Researcher: The target is a DUF7718 domain-containing protein: MSATEYVVPLGENARKRHYHESEKGKITAFVVQLEVFVNDQWREVIRYDSAHGFAHMDRYYLDGRKVKKDLNLDLSEALTLADEDIKENWKAYQRVFLEGR

The starting antibody Fv, numbered sequentially along each chain, is: VH: QVQLVQSGAEVKKPGASVKVSCKASGYTFTDDYIHWVRQAPGQGLEWMGRILLSSGTTKYAPRLQDRVTMTRDTSTSTVYMELSSLRSEDTAVYYCARDGDEALDYWGQGTTVTVSS VL: DVVMTQSPLSLPVTLGQPASISCKSSQSLNLGRGKNLLNWFQQRPGQSPRRLIYEASNRDSGVPDRFSGSGSGTDFTLKISRVEAEDVGVYYCMQDFRLPFTFGQGTRLEIK

This is the structural model for those sequences.
């Protein structure tokens, strides 16, 4: 088993946090999330992960509302999707989070 | 306060089906998973499956997947679990449990299902 | 399936004394950043299970601070610092790292 963890600054007050585990060449666990700095703390905006045994996405809003979605993907596909989605769309996610209060 | 209220006890014969309901109150129904867990008399706990309330998508324990069906009705804030082709080994207390932020934080009161000939 | 093994299965304890329950998983439950997907439940006689601890060490709201969880990877422990009469029941560990969720066999805590 191997584990990888790193943080990538994305821009003004935004970063991607990445964690995954692999075993025998297969992804066995992951967390990939966008964090945004607001009100003197880092807040989760969107999180893709394998917790609870399946790939899913949680989206958070400043007002405390949370939306969940099953990805219906295997863990390797979901990890790739998560990295790419946050890389491509973090500005939009940050804007909606900050403007949605 | 969050509450999960389940339907009443059932007695069934082998080969029949049972449908247990779980009505949620005290929170917005559409943001959570509901899981089903059963406990045979004098035994431990067995996870059966779960349903995502917003979409109705399900995952089932492999051992039960051919016999279990979970559905929900968002207009009544109710989840249903149906188990078919019942056997005596299915005699158990059946629980629904909420999975909001962390797994299984609130549980229903349990529904006793007895399968006897 | 992830196999969860509890010990002891029977735990007689004198009131006011500490109690400790071990739970071992057949594979790591670590999701990174010290987050371990291991939960502890209490089932009092005739009642539904009640969650005490989530993510190995986080105590649920309303759970007395005499309950604490620790451990990581494959080895986890629930401790009760001073057992009270109301603590009688069966305690289960459960992993929510992989489907199906799996429980330990249970530890029956009794007052001697």
């Amino acid at each position: 088993m191997s584990a990888t963890e790193y943080v990538v600054p994305l821009g003004e007050n935004a970063r991607k946090r990445h964690y995954h585990e692999s075993e025998k060449g297969k992804i066995t666990a992951f967390v990939v999330q966008l964090e945004v700095f607001v009100n003197d703390q880092w807040r989760e905006v969107i999180r893709y992960d394998s917790a609870h045994g399946f790939a899913h996405m949680d989206r958070y809003y400043l007002d405390g509302r949370k939306v969940k979605k099953d990805l219906n993907l295997d863990l390797s596909e979901a990890l790739t999707l998560a990295d790419e989605d946050i890389k491509e769309n973090w500005k939009a996610y940050q804007r909606v989070f900050l403007e949605g209060r | 306060q969050v509450q999960l209220v389940q339907s009443g006890a059932e007695v069934k014969k082998p080969g029949a089906s049972v449908k247990v309901s779980c009505k949620a109150s005290g929170y917005t129904f559409t943001d959570d998973y509901i899981h089903w867990v059963r406990q045979a008399p004098g035994q431990g706990l067995e996870w059966m499956g779960r349903i995502l309330l917003s979409s109705g998508t399900t995952k089932y324990a492999p051992r039960l997947q051919d016999r279990v069906t979970m559905t929900r009705d968002t207009s009544t804030s109710t989840v249903y679990m149906e188990l078919s082709s019942l056997r005596s080994e299915d005699t158990a207390v059946y629980y629904c449990a909420r999975d909001g932020d962390e797994a299984l934080d609130y549980w229903g009161q349990g529904t006793t299902v007895t399968v006897s000939s | 399936d992830v196999v969860m093994t509890q010990s002891p299965l029977s735990l007689p304890v004198t009131l006011g004394q500490p109690a400790s329950i071990s739970c071992k998983s057949s594979q790591s439950l670590n999701l990174g950043r010290g987050k371990n997907l291991l939960n502890w439940f209490q089932q009092r006689p005739g009642q539904s299970p009640r969650r005490l601890i989530y993510e190995a060490s986080n105590r649920d709201s309303g759970v007395p601070d005499r309950f604490s969880g620790s451990g990581s990877g494959t080895d986890f422990t629930l401790k009760i610092s001073r057992v009270e009469a109301e603590d009688v029941g069966v305690y289960y560990c459960m992993q929510d790292f992989r489907l199906p969720f799996t429980f330990g066999q249970g530890t029956r805590l009794e007052i001697k």

Modeller: All structures and binding effects here, however plausible, are computed rather than measured.

Researcher: With H: and L: marking the binder's heavy and light chains, and target residues unprefixed, what do H:T57N and L:F101L do?

Modeller: The pair is computed to be unfavorable. It puts an amide in CDR-H2 and removes a ring from CDR-L3, but neither the start nor this variant docks reliably, so contacts cannot explain the result.

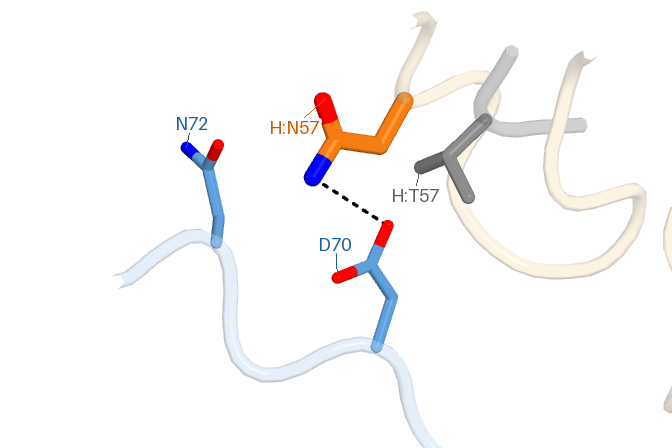
H:T57N near target D70 and N72, with the old side chain gray, the new one orange and target residues blue. In every panel, a dashed line is a polar contact in that particular model; the discussion ignores those that don't recur across predictions.

Researcher: What about L:L31D with L:F97L?

Modeller: This is also computed to be unfavorable. CDR-L1 trades a hydrophobic side chain for an acid, and CDR-L3 loses an aromatic ring. The binder's placement remains uncertain, leaving the cause open.

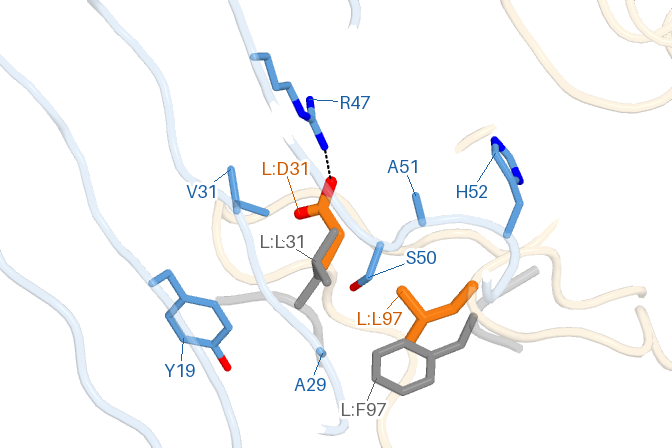
L:F97L and L:L31D with target residues including A29, V31 and A51.

Researcher: And H:L52F with L:K35S?

Modeller: The variant is computed to be unfavorable, so the start remains the baseline. A larger hydrophobe in CDR-H2 and a lost charge in CDR-L1 still give no dependable interface to interpret.

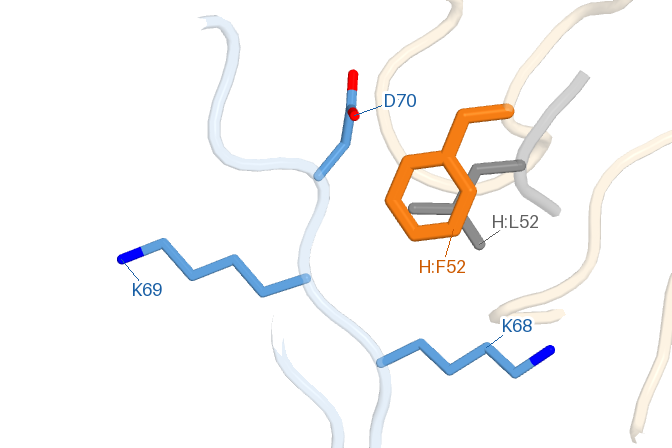
H:L52F near target K68, K69 and D70.

Researcher: How do H:Y33R and L:R33F fare?

Modeller: They are computed to be strongly favorable and become the baseline. A defined complex now appears. In CDR-H1, H:R33 rests against F54 and forms a salt bridge with D70. In CDR-L1, L:F33 lies across E5, R17, H18, Y19, V31 and Q33. A phenyl ring plausibly suits the tyrosine and valine there, whereas arginine might be repelled by R17. The mutations arrive together, so neither can take the credit alone.

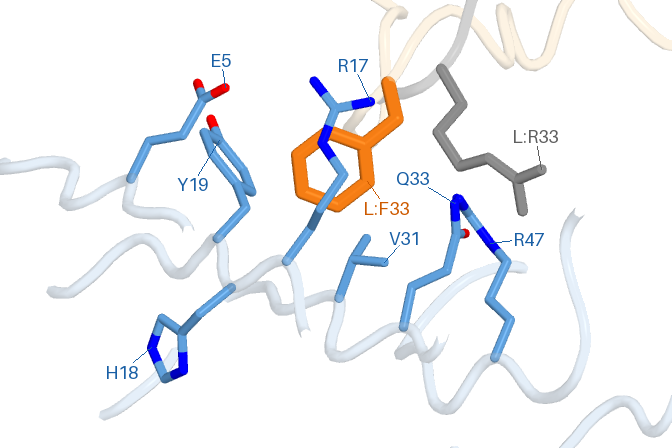
L:R33F among target R17, H18, Y19 and V31, with the old binder laid onto the new pose.

Researcher: From that baseline, what happens with L:F33H and L:L99S?

Modeller: The effect is computed to be strongly unfavorable, and the pose becomes uncertain. Histidine is smaller and more polar than the phenylalanine covering Y19 and V31, while serine shortens a CDR-L3 side chain that lies against H52 and G53. Lost nonpolar packing at either site could be responsible.

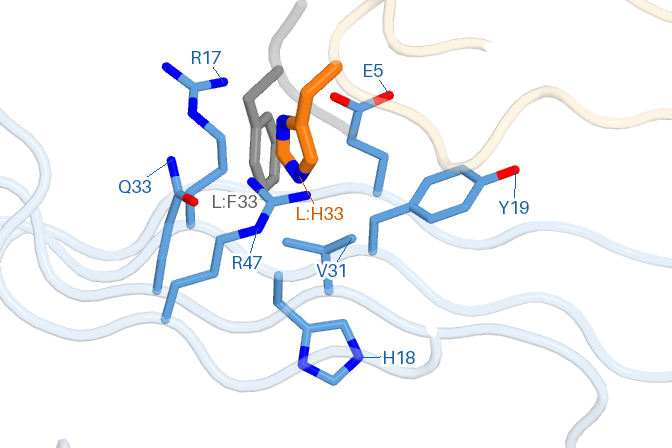
L:F33H beside target R17, H18, Y19 and V31.

Researcher: What about H:R33F with H:D101I?

Modeller: That combination is computed to be strongly unfavorable, with no reliable docking. Phenylalanine might still meet F54, but cannot replace arginine's salt bridge to D70. In CDR-H3, H:D101 only grazes K66 and K68, though its negative charge may suit those lysines better than isoleucine does.

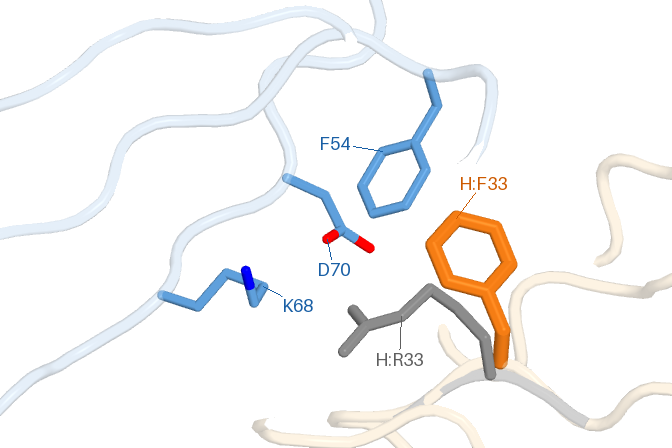
H:R33F near target F54, K68 and D70, with the variant laid onto the earlier design's pose.

Researcher: Suppose CDR-L1 takes two tyrosines, L:L31Y and L:F33Y.

Modeller: Together they are computed to be strongly unfavorable, and the defined interface disappears. In the baseline, L:L31 fits against V31, D49 and A51, with a backbone hydrogen bond to R47. Tyrosine may be too bulky there, while the added hydroxyl at L:33 may disturb the ring's fit.

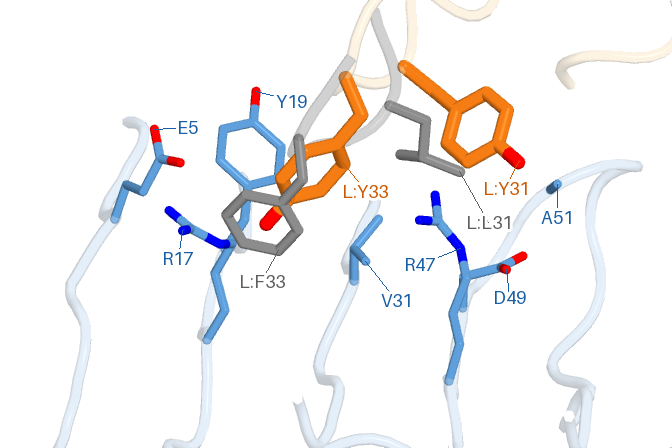
L:F33Y and L:L31Y with target residues including Y19, V31, D49 and A51.

Researcher: And L:L31F with L:F33R at the same positions?

Modeller: This too is computed to be strongly unfavorable. A rigid ring replaces the leucine beside V31 and A51, and the starting arginine returns in place of the phenyl ring beside R17. Crowding and charge repulsion are both plausible, but there is no trustworthy pose to distinguish them.

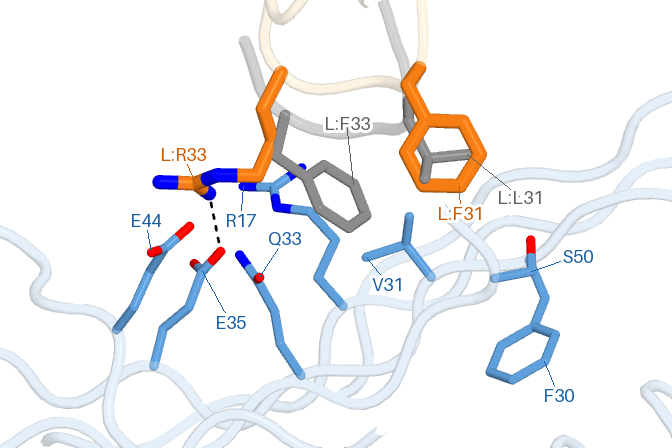
L:F33R and L:L31F with target residues including R17, V31, Q33 and E35.

Researcher: What do L:L31G and L:K35I give?

Modeller: A variant that is computed to be strongly unfavorable and has no settled placement. Glycine removes the side chain that meets V31, D49 and A51. Isoleucine replaces a lysine that lies along R47 and pairs with E44. CDR-L1 probably loses both packing and electrostatic support.

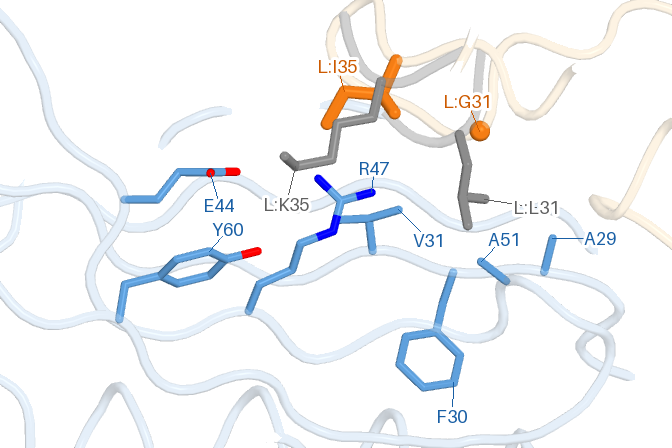
L:L31G and L:K35I near target V31, E44, R47 and A51.

Researcher: How about H:L52K with L:N30L?

Modeller: These are computed to be favorable, and both join the baseline. In CDR-H2, lysine keeps leucine's contact with F54 and adds packing and a salt bridge with D70. Its hydrocarbon stem and charged tip seem suited to a ring beside an acid. H:R33 loses its own bridge to D70, so the acid changes partners. L:30 has no persistent target contact before or after, though an indirect contribution is possible.

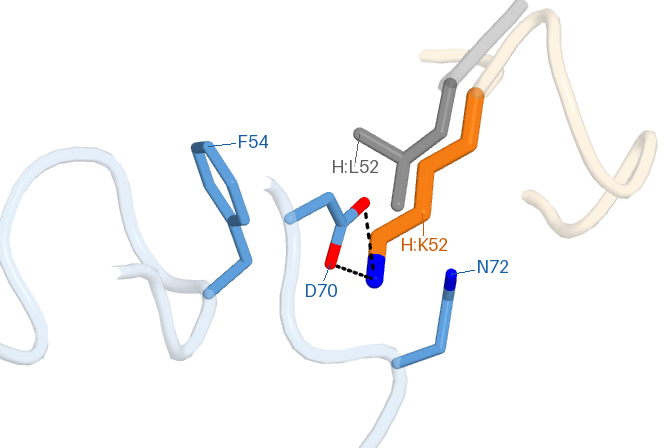
H:L52K beside target F54, D70 and N72.

Researcher: What follows from L:G32M and L:K35N?

Modeller: The result is computed to be strongly unfavorable, and docking becomes unreliable. L:G32 just brushes Y19 and V31, where methionine may lack room or alter the loop's shape. L:K35, although near the like charge of R47, packs against it, pairs with E44 and hydrogen-bonds to Y60. A short, neutral asparagine is unlikely to do all that.

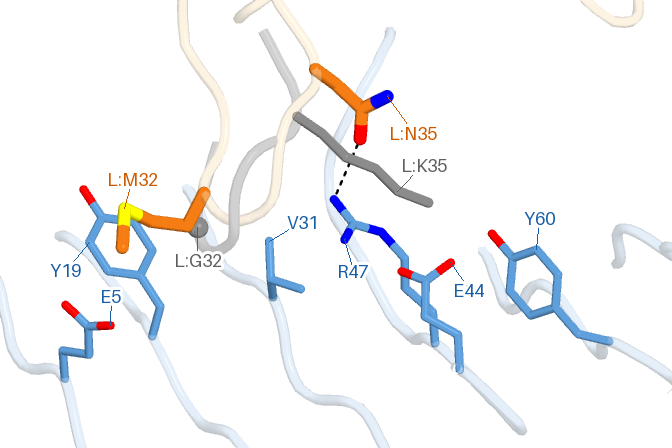
L:K35N and L:G32M near target Y19, V31, E44, R47 and Y60.

Researcher: And L:G34D with L:F97K?

Modeller: This pair is computed to be favorable and is carried into the baseline. L:G34 has no lasting contact, whereas aspartate forms a salt bridge with R47, despite sitting near E44. In CDR-L3, L:97 exchanges packing on A29 for a salt bridge with E21, and neighboring L:R98 gains one with E23.

The new pairings apparently outweigh the losses: H:D99 packing against H52, the L:L31 backbone hydrogen bond to R47, and the bridge from L:K35 to E44.

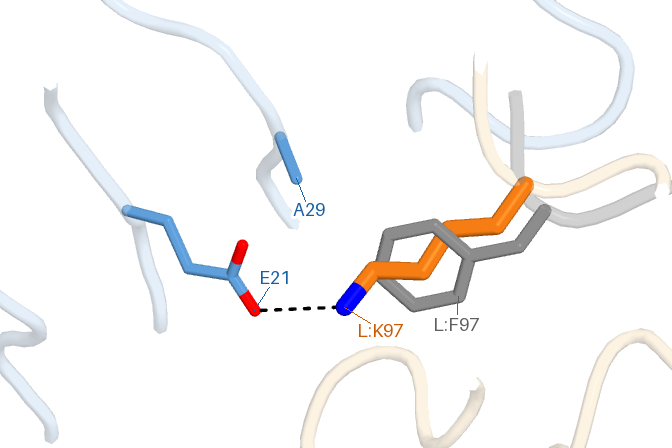
L:F97K beside target E21 and A29.

Researcher: What do H:R33F and L:K35S do in this setting?

Modeller: They are computed to be strongly unfavorable. Phenylalanine keeps arginine's contact with F54, and serine hydrogen-bonds to R47 where lysine packs against it. Hydrogen bonds also appear from H:R50 to the H52 and G53 backbone, and from L:D96 to H52. L:D34, however, loses its bridge to R47 along with its proximity to E44. That bridge may matter, but these mixed changes do not readily explain so large a drop.

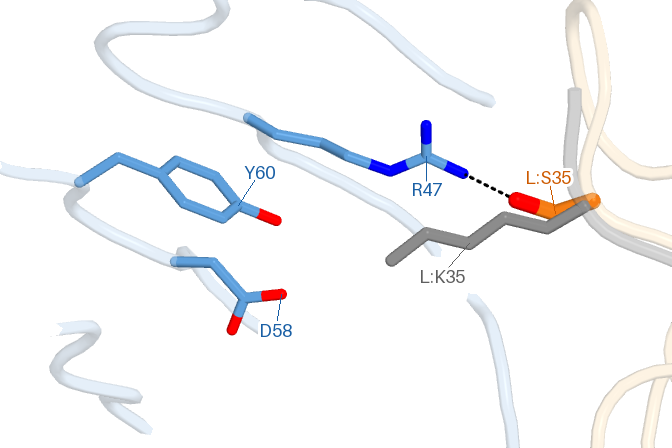
L:K35S near target R47, D58 and Y60.

Researcher: What about L:L31Y with L:D96S?

Modeller: The variant is computed to be strongly unfavorable and cannot be placed with confidence. Tyrosine may again crowd leucine's site at V31, D49 and A51. In CDR-L3, L:D96 rests against H52, and their backbones share a hydrogen bond. Serine could in principle keep that bond, but may support the loop differently.

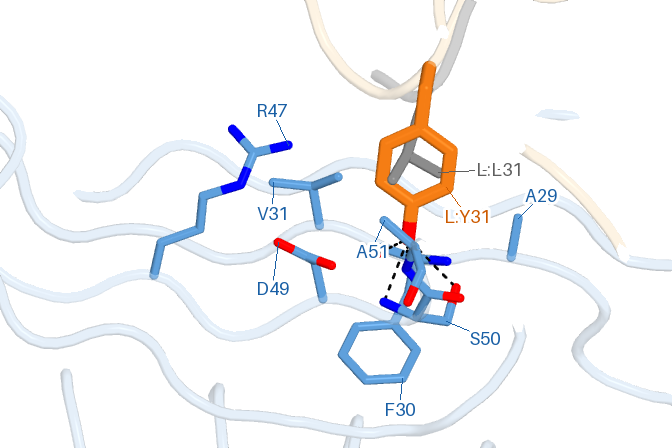
L:L31Y among target residues including V31, D49 and A51.

Researcher: How do L:G32I and L:L99T compare with the baseline?

Modeller: Their effect is computed to be strongly unfavorable, leaving no clear pose. Branched isoleucine may not fit where glycine skims Y19 and V31, and threonine offers less nonpolar reach than the leucine lying on G53. Either could account for the loss.

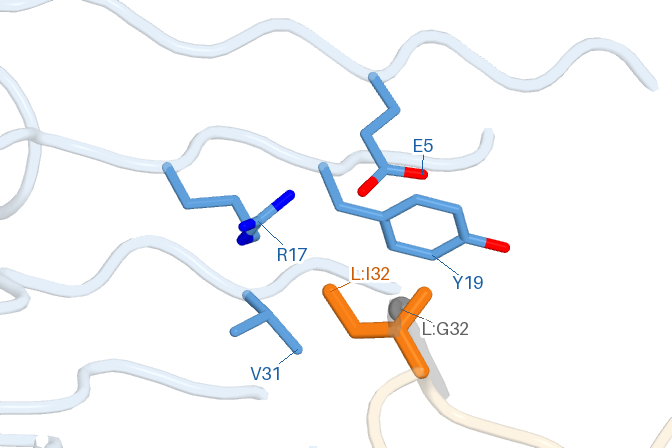
L:G32I near target E5, R17, Y19 and V31.

Researcher: And H:D101P with L:R98G?

Modeller: This is computed to be strongly unfavorable, and the binder adopts a different pose. L:R98 pairs with E23 and lies against T28, while its glycine replacement only grazes target R95. H:101 goes from faint contact with H52 and K68 to faint contact with target R101. The lost salt bridge, or proline's constraint on CDR-H3, could drive the shift.

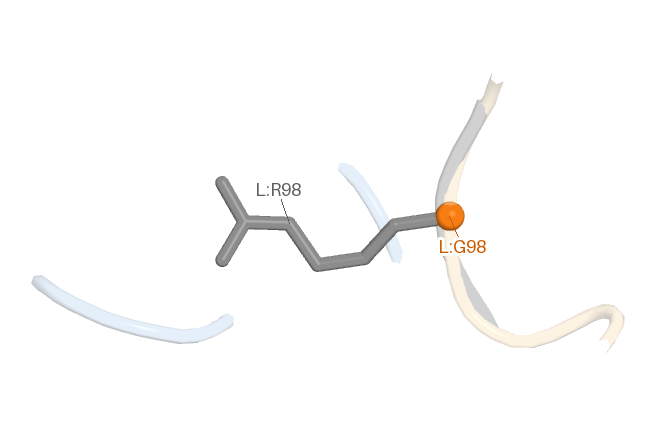
L:R98G with the old binder laid onto the new pose and no target residue close enough to draw.

Researcher: What happens with H:R50K and L:K97P?

Modeller: The combination is computed to be strongly unfavorable. In CDR-H2, either residue at H:50 makes only glancing contact around G53 and F54. Proline at L:97 gives up the E21 salt bridge and merely brushes S50, and L:R98 loses E23 too, perhaps because the loop changes shape. H:R33 regains its bridge to D70, evidently without compensating.

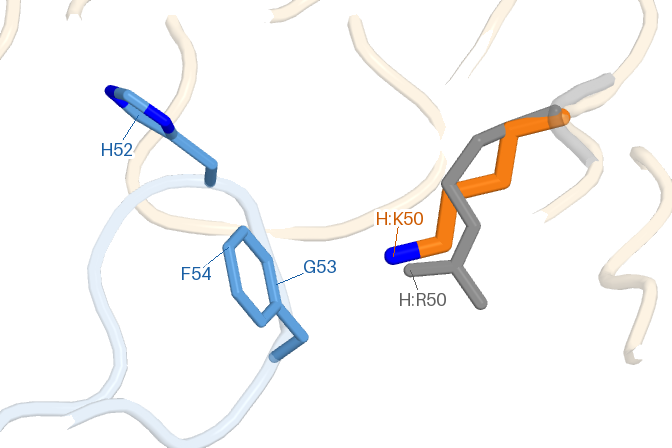
H:R50K beside target H52, G53 and F54.

Researcher: What about L:F33Y with L:K35H?

Modeller: These are computed to be strongly unfavorable. Tyrosine keeps E5 and R17 and hydrogen-bonds to the H18 backbone, but loses phenylalanine's packing on H18, Y19 and V31. Histidine stays against R47 and hydrogen-bonds to it and E44, while L:D34 loses its bridge to R47. H52 gains a hydrogen bond from L:D96 and loses one from H:D99. The added hydrogen bonds seem a poor exchange for the packing and charge pairing.

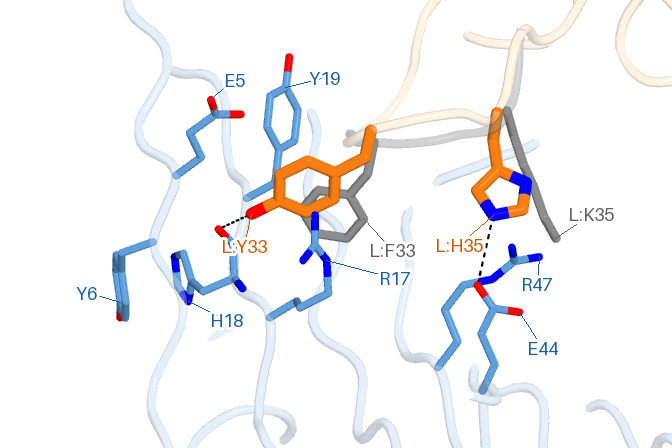
L:F33Y and L:K35H with target residues including H18, Y19, E44 and R47.

Researcher: Which design is best overall?

Modeller: The baseline carrying H:Y33R, H:L52K, L:N30L, L:R33F, L:G34D and L:F97K. It is computed to be far more favorable than the start, with a confidently predicted interface: VH: QVQLVQSGAEVKKPGASVKVSCKASGYTFTDDRIHWVRQAPGQGLEWMGRIKLSSGTTKYAPRLQDRVTMTRDTSTSTVYMELSSLRSEDTAVYYCARDGDEALDYWGQGTTVTVSS VL: DVVMTQSPLSLPVTLGQPASISCKSSQSLLLGFDKNLLNWFQQRPGQSPRRLIYEASNRDSGVPDRFSGSGSGTDFTLKISRVEAEDVGVYYCMQDKRLPFTFGQGTRLEIK

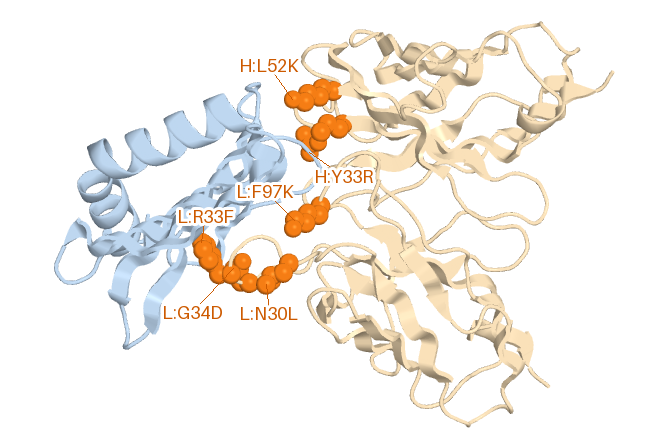
The final complex, with the target pale blue, the binder pale orange and side chains that differ from the start as orange spheres.

Researcher: What does this target want from a binder?

Modeller: The predictions favor nonpolar packing from CDR-L1, with phenylalanine at L:33 over Y19 and V31, and leucines at L:31 and L:37 against A51. Target H52 is surrounded by H:A103, L:D96 and L:F101, with a hydrogen bond from H:D99, while L:L99 covers G53. Long basic side chains at H:33 and H:52 lie against F54.

Around that packing, they favor complementary charges: H:K52 for D70, L:K97 for E21, L:R98 for E23, L:D34 for R47 and H:E102 for K66.

They disfavor polar or charged replacements for L:F33, aromatics or glycine at L:31, bulk at L:32, replacing L:K35, small polar residues at L:99, phenylalanine at H:33, and removing the positive charges of CDR-L3. Every variant changes two residues, so each single-position preference is an inference.